# Side-chain edits in a nanobody against a Parvularcula TIGR02301 family protein

This largely helical site on a TIGR02301 family protein from Parvularcula posed a problem of mixed chemistry. Acidic and basic side chains lay among hydrophobic ones, so a binder had to cover nonpolar surface without leaving buried charges unpaired.

Target sequence: MRRTGILWLLAAGLIGGLAPPAAAQIEAREAFMERQDLLVRLAGHFGALHRLDQLCGRGYEDDRFRKRMREIVPLEVPMGATRLDMVEAFNTGYRNMSRVYLSCSAEAAAAYESEARESLSVVDRLARPFQRQRQE

Starting nanobody (VHH): QVQLVESGGGLVQAGGSLRLSCAASRSISSLFLMGWYRQAPGKQRELVADIYSSGSTDYADSVKGRFTIARDNAKNTAYLQMNSLKPEDTAVYYCNAAPDDPPLTDLWGQGTQVTVSS

The two are predicted to dock like this:
């Protein structure tokens, strides 16, 4: 009757709480840090594009890049630091374009195309983990 | 600093109406954009309606003709009139606001629950 009181707490708890191998933990952290950096970069490009749209595109009240960021930024839970970095990067990208370009010049239009191309490159990098998984 | 406080949520039967309010703690004469977003359990936060300081508005397709956004700059308040409510409108509703510069803020209300029973 003494063995009926023995609990499987340690074995069950250890099995249910197994940590991944150290190499997998390092790879997971590196992928996470890259994703967070790419999100901050994307926000910077969207800030620039928001201003360039105002100058050369849809105007002040058709703000597709700002609207998209307002949807994306809150999804970065629980990463408060990344949320704030994305907001700052967006606003910095916006202000940088405002300082350099006063109107829709040929140079502003070229900057728009460059920023759009770079933003697509960032999106492609954000999608790479899914693309590799699907190819297998 | 500016705080956003939502009110007017609650439980309502399908086909009913609610009016949400979002009050800014300070003058909003510098706020270019105010808007409402919603998040249902297990779903992404989505735009419901935006209103600019000019009075221009934008709506999600799912709410056009049923919801109306308005603002009173003198009262620092935005309103969302929600008519013909459906069970799929059940969500937490968040107010967001931004000035023209900086164009993006992390300025959100705490949210107000809207529940539409069938």
């Amino acid at each position: 009757m003494r063995r009926t009181g023995i609990l499987w707490l340690l074995a069950a708890g250890l099995i249910g709480g197994l940590a991944p191998p150290a190499a997998a933990q390092i790879e997971a952290r590196e992928a996470f840090m890259e994703r967070q950096d790419l999100l901050v970069r994307l926000a910077g490009h969207f800030g620039a594009l928001h201003r360039l749209d105002q100058l050369c595109g849809r105007g002040y009240e058709d703000d597709r890049f700002r609207k998209r960021m307002r949807e994306i930024v809150p999804l970065e839970v629980p990463m408060g630091a990344t949320r704030l970095d994305m907001v700052e990067a967006f606003n910095t990208g916006y202000r940088n374009m405002s300082r350099v370009y006063l109107s829709c010049s040929a140079e502003a239009a070229a900057a728009y195309e460059s920023e759009a191309r770079e933003s697509l490159s960032v999106v492609d990098r954000l999608a790479r983990p899914f693309q590799r998984q699907r190819q297998e | 600093q500016v705080q956003l406080v939502e009110s007017g949520g609650g439980l309502v039967q399908a086909g009913g109406s609610l009016r949400l309010s979002c009050a800014a703690s300070r003058s909003i004469s510098s706020l270019f954009l105010m808007g409402w977003y919603r998040q249902a359990p297990g779903k992404q936060r989505e735009l419901v309606a935006d209103i600019y300081s000019s009075g221009s508005t934008d709506y999600a397709d799912s709410v056009k003709g049923r919801f109306t956004i308005a603002r009173d700059n003198a009262k620092n308040t935005a309103y969302l009139q929600m008519n013909s409510l459906k069970p799929e409108d059940t969500a937490v509703y968040y107010c967001n606001a931004a000035p023209d510069d900086p164009p993006l803020t992390d300025l959100w209300g705490q949210g107000t629950q809207v529940t539409v029973s069938s």

All structures and binding outcomes described here were computed, and none was measured. Numbering runs sequentially along each chain, without an antibody scheme. Each mutant was made from the best nanobody so far, called the parent.

## 1. Position 33

Changing leucine 33 to aspartate in CDR1 was predicted to destabilize the complex severely. Leu33 had rested against target Arg70. Although aspartate could in principle pair with arginine, the mutant had no reliable binding geometry, suggesting that a charge was poorly accommodated here.

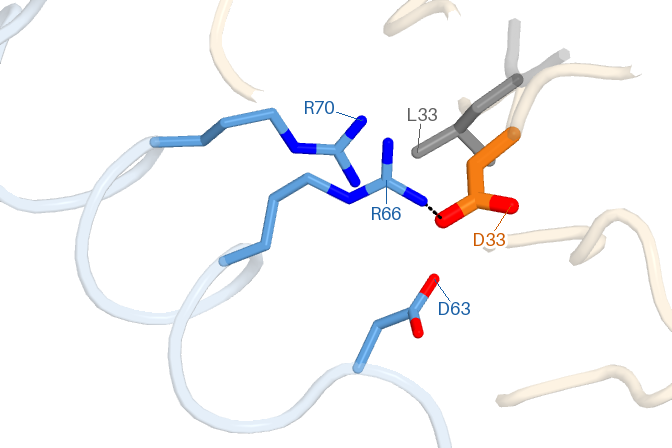
Leucine 33 to aspartate, with the old side chain gray, the new one orange and target Asp63, Arg66 and Arg70 blue. These views use one predicted model apiece and draw its polar contacts as dashes; the text follows the consensus of the predictions, so the two can differ.

## 2. Positions 50, 56 and 104

A mutant combining aspartate 50 to glutamate, serine 56 to alanine and leucine 104 to lysine was predicted to bind far worse. Framework Asp50 had formed a salt bridge with target Arg70, and CDR2 Ser56 a hydrogen bond with target Glu61. Leu104, in CDR3, had nestled among target Met69, Arg70, Val87 and Phe90. No dependable complex emerged. Burying lysine in that mostly nonpolar patch was a plausible cause, though the edits were not separated.

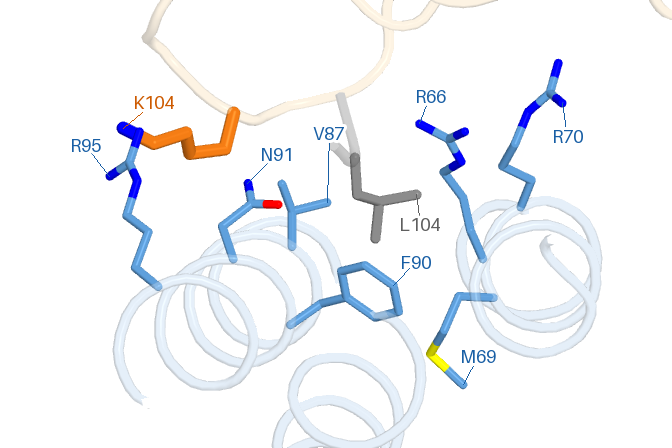
Leucine 104 to lysine, overlaid on the parent complex, with target Met69, Arg70, Val87 and Phe90.

## 3. Position 56

Editing serine 56 to tyrosine left the modelled interaction about as strong as before. Packing against target Tyr60 replaced the hydrogen bond to Glu61. Target Arg70 lost binder Leu33, Tyr37 and Asp50 as partners but gained a salt bridge with Asp106. These exchanges apparently balanced, and the parent was retained.

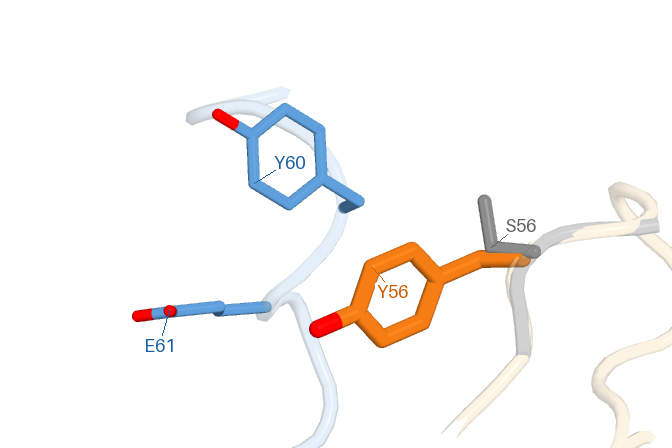
Serine 56 to tyrosine, with the parent overlaid on the mutant complex, beside target Tyr60 and Glu61.

## 4. Position 102

With proline 102 changed to tyrosine in CDR3, the modelled interface improved. Proline had contacted only target Asn91, whereas tyrosine also reached Arg95. Aromatic rings pack well against arginine, which may explain the gain, although the nanobody also shifted, bringing its Phe32 against target His50 and Asp63. The edit was carried forward.

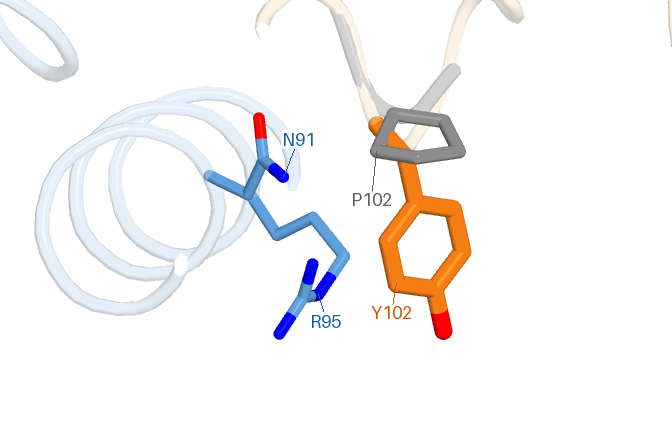
Proline 102 to tyrosine, with target Asn91 and Arg95.

## 5. Position 101

The modelled interaction became much weaker on changing aspartate 101 to tryptophan. Asp101 had made a backbone hydrogen bond with target Arg95, and the mutant could not be placed with confidence. The large indole may have been too bulky for this part of CDR3.

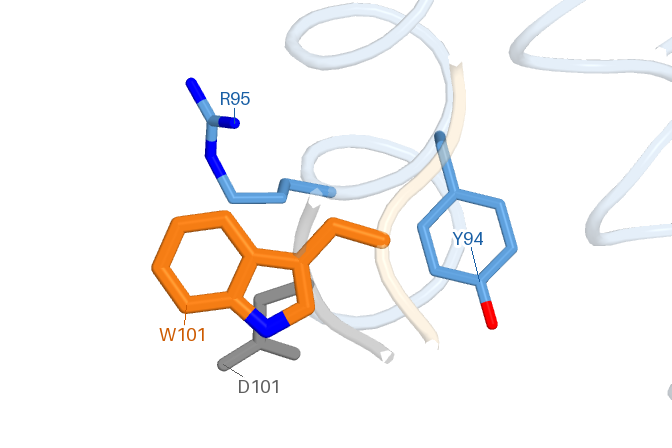
Aspartate 101 to tryptophan, overlaid on the parent complex, with target Tyr94 and Arg95.

## 6. Position 52

Converting tyrosine 52 to aspartate in CDR2 made the modelled interface deteriorate sharply. Tyrosine had both packed against and hydrogen-bonded to target Asp63, while aspartate found no lasting partner. Repulsion from target Glu61 and Asp63 probably compounded the loss.

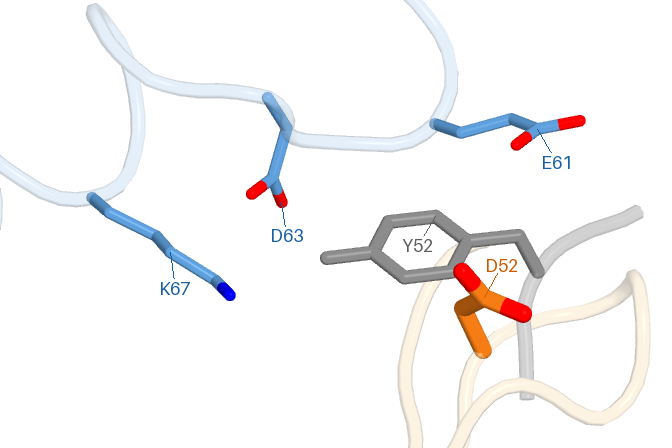
Tyrosine 52 to aspartate, with target Glu61, Asp63 and Lys67.

## 7. Positions 32, 100 and 103

Together, phenylalanine 32 to histidine, aspartate 100 to asparagine and proline 103 to serine were predicted to destabilize the complex greatly. Ser103 kept a backbone hydrogen bond to target Arg66 but lacked proline's packing against His50, Phe90 and Tyr94. His32 exchanged packing for a hydrogen bond to target Asp63, and position 100 remained peripheral. The nanobody shifted, and its Tyr102 lost contact. Reduced nonpolar packing was a likely cause, but no edit was isolated.

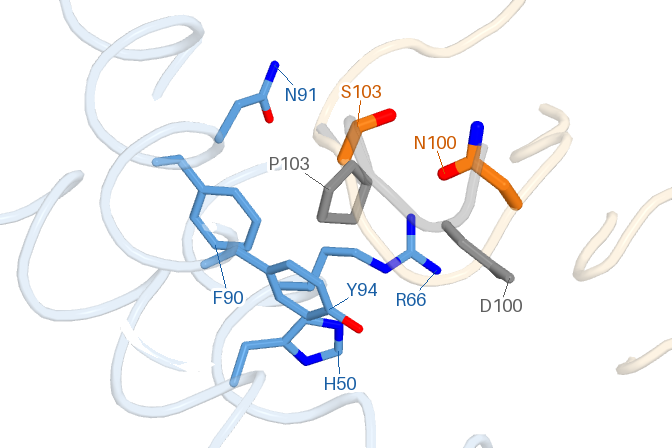
Proline 103 to serine and aspartate 100 to asparagine, with target His50, Arg66, Phe90 and Tyr94.

## 8. Position 52

The tyrosine 52 to proline mutant was predicted to bind worse. The contacts with target Asp63 again disappeared, although binder Phe32 regained packing against target Arg66. The penalty was smaller than with aspartate, perhaps because proline brought no negative charge to this acidic stretch.

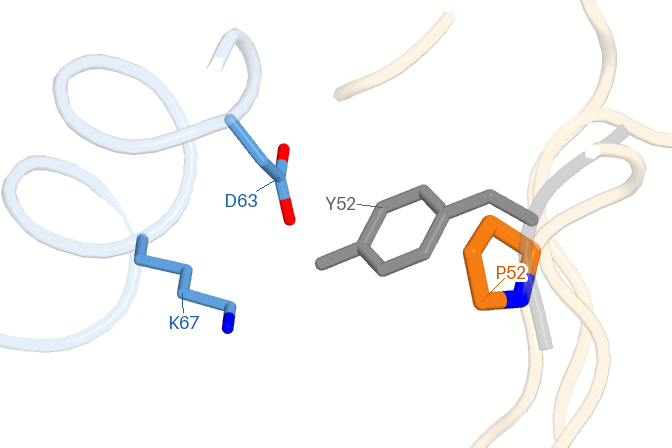
Tyrosine 52 to proline, with target Asp63 and Lys67.

## 9. Position 104

Changing leucine 104 to threonine greatly weakened the modelled interaction. No reliable arrangement of the two proteins was found. Shorter and more polar than leucine, threonine probably could not fill the space between target Met69, Arg70, Val87 and Phe90. This single edit implicated Leu104 more directly than mutant 2 had.

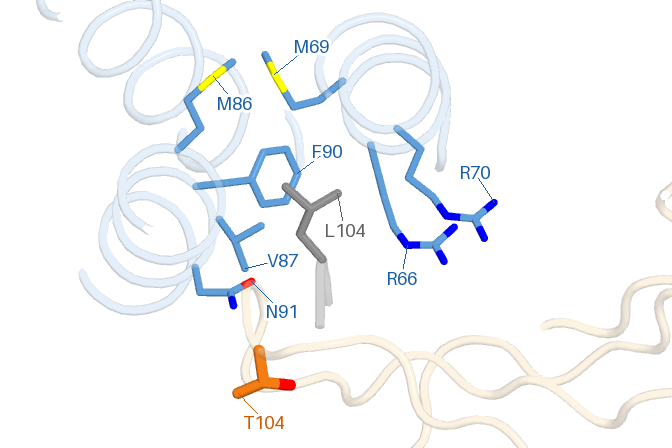
Leucine 104 to threonine, overlaid on the parent complex, with target Met69, Arg70, Val87 and Phe90.

## 10. Positions 100, 102 and 106

Aspartate 100 to valine, tyrosine 102 to glutamine and aspartate 106 to phenylalanine were combined in CDR3, and the modelled interface deteriorated markedly. Gln102 lost the packing against target Arg95. Phe106 lay against target Arg66, Arg70 and Leu75 but gave up aspartate's salt bridges to both arginines. Either loss could have mattered, whereas position 100 still only grazed target Tyr94.

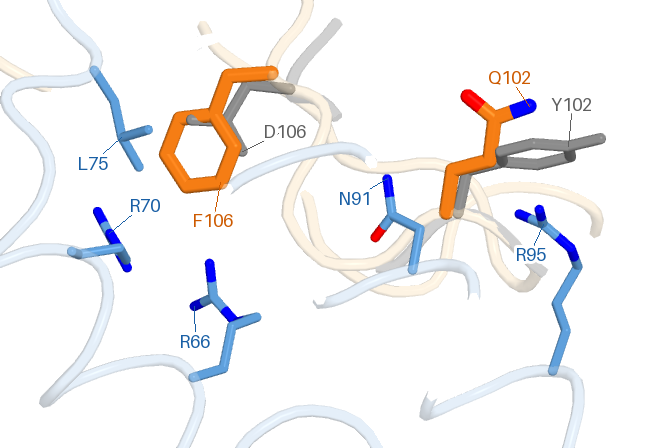
Aspartate 106 to phenylalanine and tyrosine 102 to glutamine, with target Arg66, Arg70, Leu75, Asn91 and Arg95.

## 11. Position 100

Editing aspartate 100 to arginine was predicted to stabilize the complex. Both side chains merely brushed target Tyr94, so the contacts did not explain the benefit of reversing the charge. This mutant became the parent.

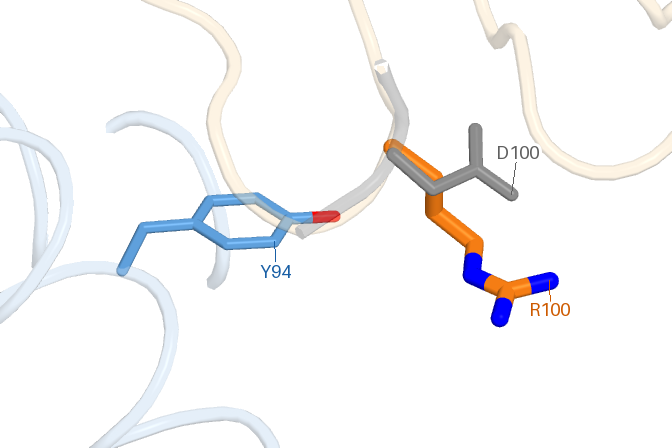
Aspartate 100 to arginine, with target Tyr94.

## 12. Position 56

The serine 56 to histidine mutant was predicted to bind about as well as the parent. Histidine still leaned on target Glu61 but lacked serine's hydrogen bond, suggesting that this bond contributed little. The edit was not kept.

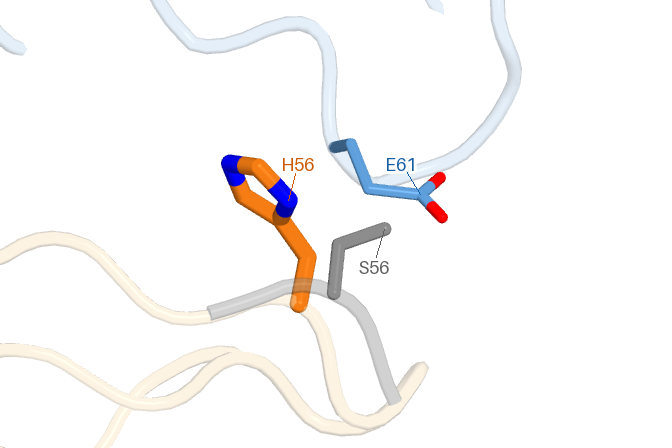
Serine 56 to histidine, with target Glu61.

## 13. Positions 32, 53 and 102

With phenylalanine 32 to serine, serine 53 to phenylalanine and tyrosine 102 to glutamine, the nanobody was predicted to bind much worse. Ser32 lost the packing against target His50, Asp63 and Arg66, Phe53 made no persistent contact, and Gln102 again missed target Arg95. The new ring apparently could not compensate for removing two engaged ones, though the individual costs remained unknown.

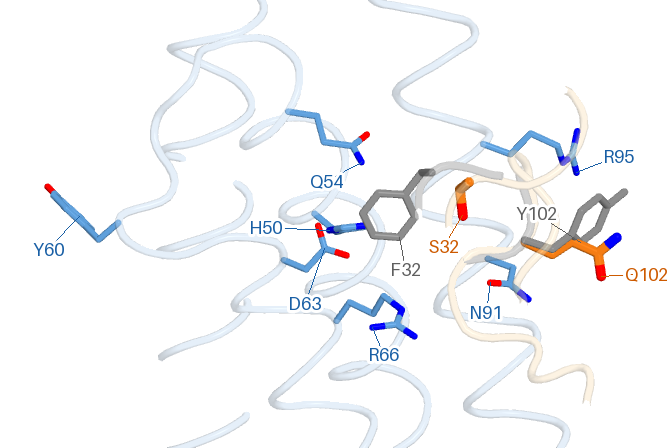
Phenylalanine 32 to serine and tyrosine 102 to glutamine, with target His50, Asp63, Arg66, Asn91 and Arg95.

## 14. Positions 52, 56 and 101

Tyrosine 52 to arginine, serine 56 to histidine and aspartate 101 to tyrosine together strengthened the modelled interaction. Arg52 formed a salt bridge with target Asp62 and a hydrogen bond to the Tyr60 backbone, despite lying near the positive Lys67. His56 moved from target Glu61 to bond with the Gly59 backbone, while Tyr101 preserved the contacts with target Arg95. Binder Ser54 and Asp50 gained target Asp62 and Lys67, respectively, as partners.

A closer polar match between CDR2 and the acidic stretch may have been responsible, but no edit could be credited alone. All three were carried forward.

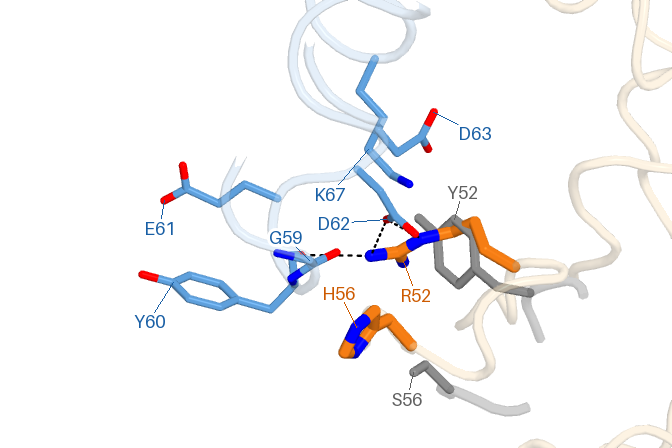
Tyrosine 52 to arginine and serine 56 to histidine, with target Gly59, Tyr60, Asp62, Asp63 and Lys67.

## 15. Position 50

Changing framework aspartate 50 to lysine was predicted to destabilize the complex strongly. Asp50 had paired with target Lys67 while sitting near the like-charged Asp63. Lysine paired with Asp63 instead, and binder Arg52 lost its packing there. Another positive charge near binder Arg52 and target Lys67 may have upset the local network, although the contacts did not clearly explain so large a loss.

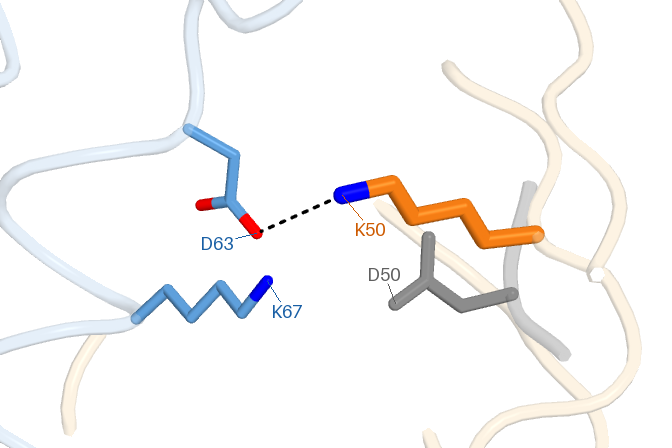
Aspartate 50 to lysine, with target Asp63 and Lys67.

## The resulting design and the target's preferences

Mutant 14 was the best design and was predicted to bind far better than the starting nanobody. It carried tyrosine 52 to arginine, serine 56 to histidine, aspartate 100 to arginine, aspartate 101 to tyrosine and proline 102 to tyrosine.

Final sequence: QVQLVESGGGLVQAGGSLRLSCAASRSISSLFLMGWYRQAPGKQRELVADIRSSGHTDYADSVKGRFTIARDNAKNTAYLQMNSLKPEDTAVYYCNAAPRYYPLTDLWGQGTQVTVSS

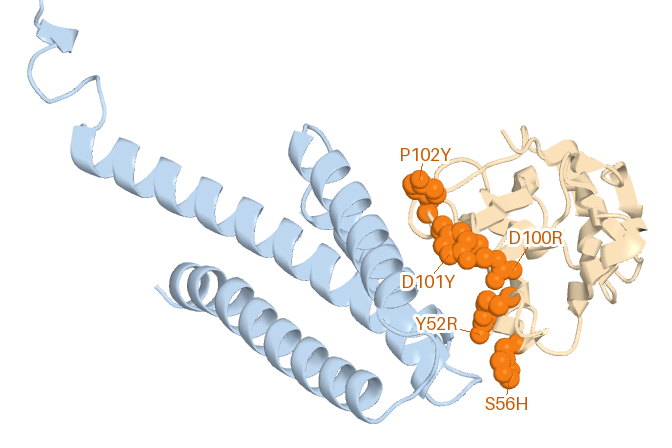
The final complex, with the target pale blue, the binder pale orange and side chains that differ from the start as orange spheres.

The predictions favored a nonpolar and aromatic core in CDR3: leucine at 104 against target Met69, Val87 and Phe90, and tyrosine at 102 against target Asn91 and Arg95. Combined edits suggested, less directly, keeping binder Pro103 and Phe32 for packing and Asp106 for pairing with target Arg70.

Around this core, they favored aspartate at 50 facing target Lys67, and a large hydrogen-bond donor at 52 facing the target's acidic stretch, with arginine preferred when accompanied by binder His56 and Tyr101. Arginine at 100 helped for unclear reasons, and position 56 accepted serine, tyrosine or histidine. The predictions argued against aspartate at 33 or 52, proline at 52, lysine at 50, tryptophan at 101 and a polar side chain at 104.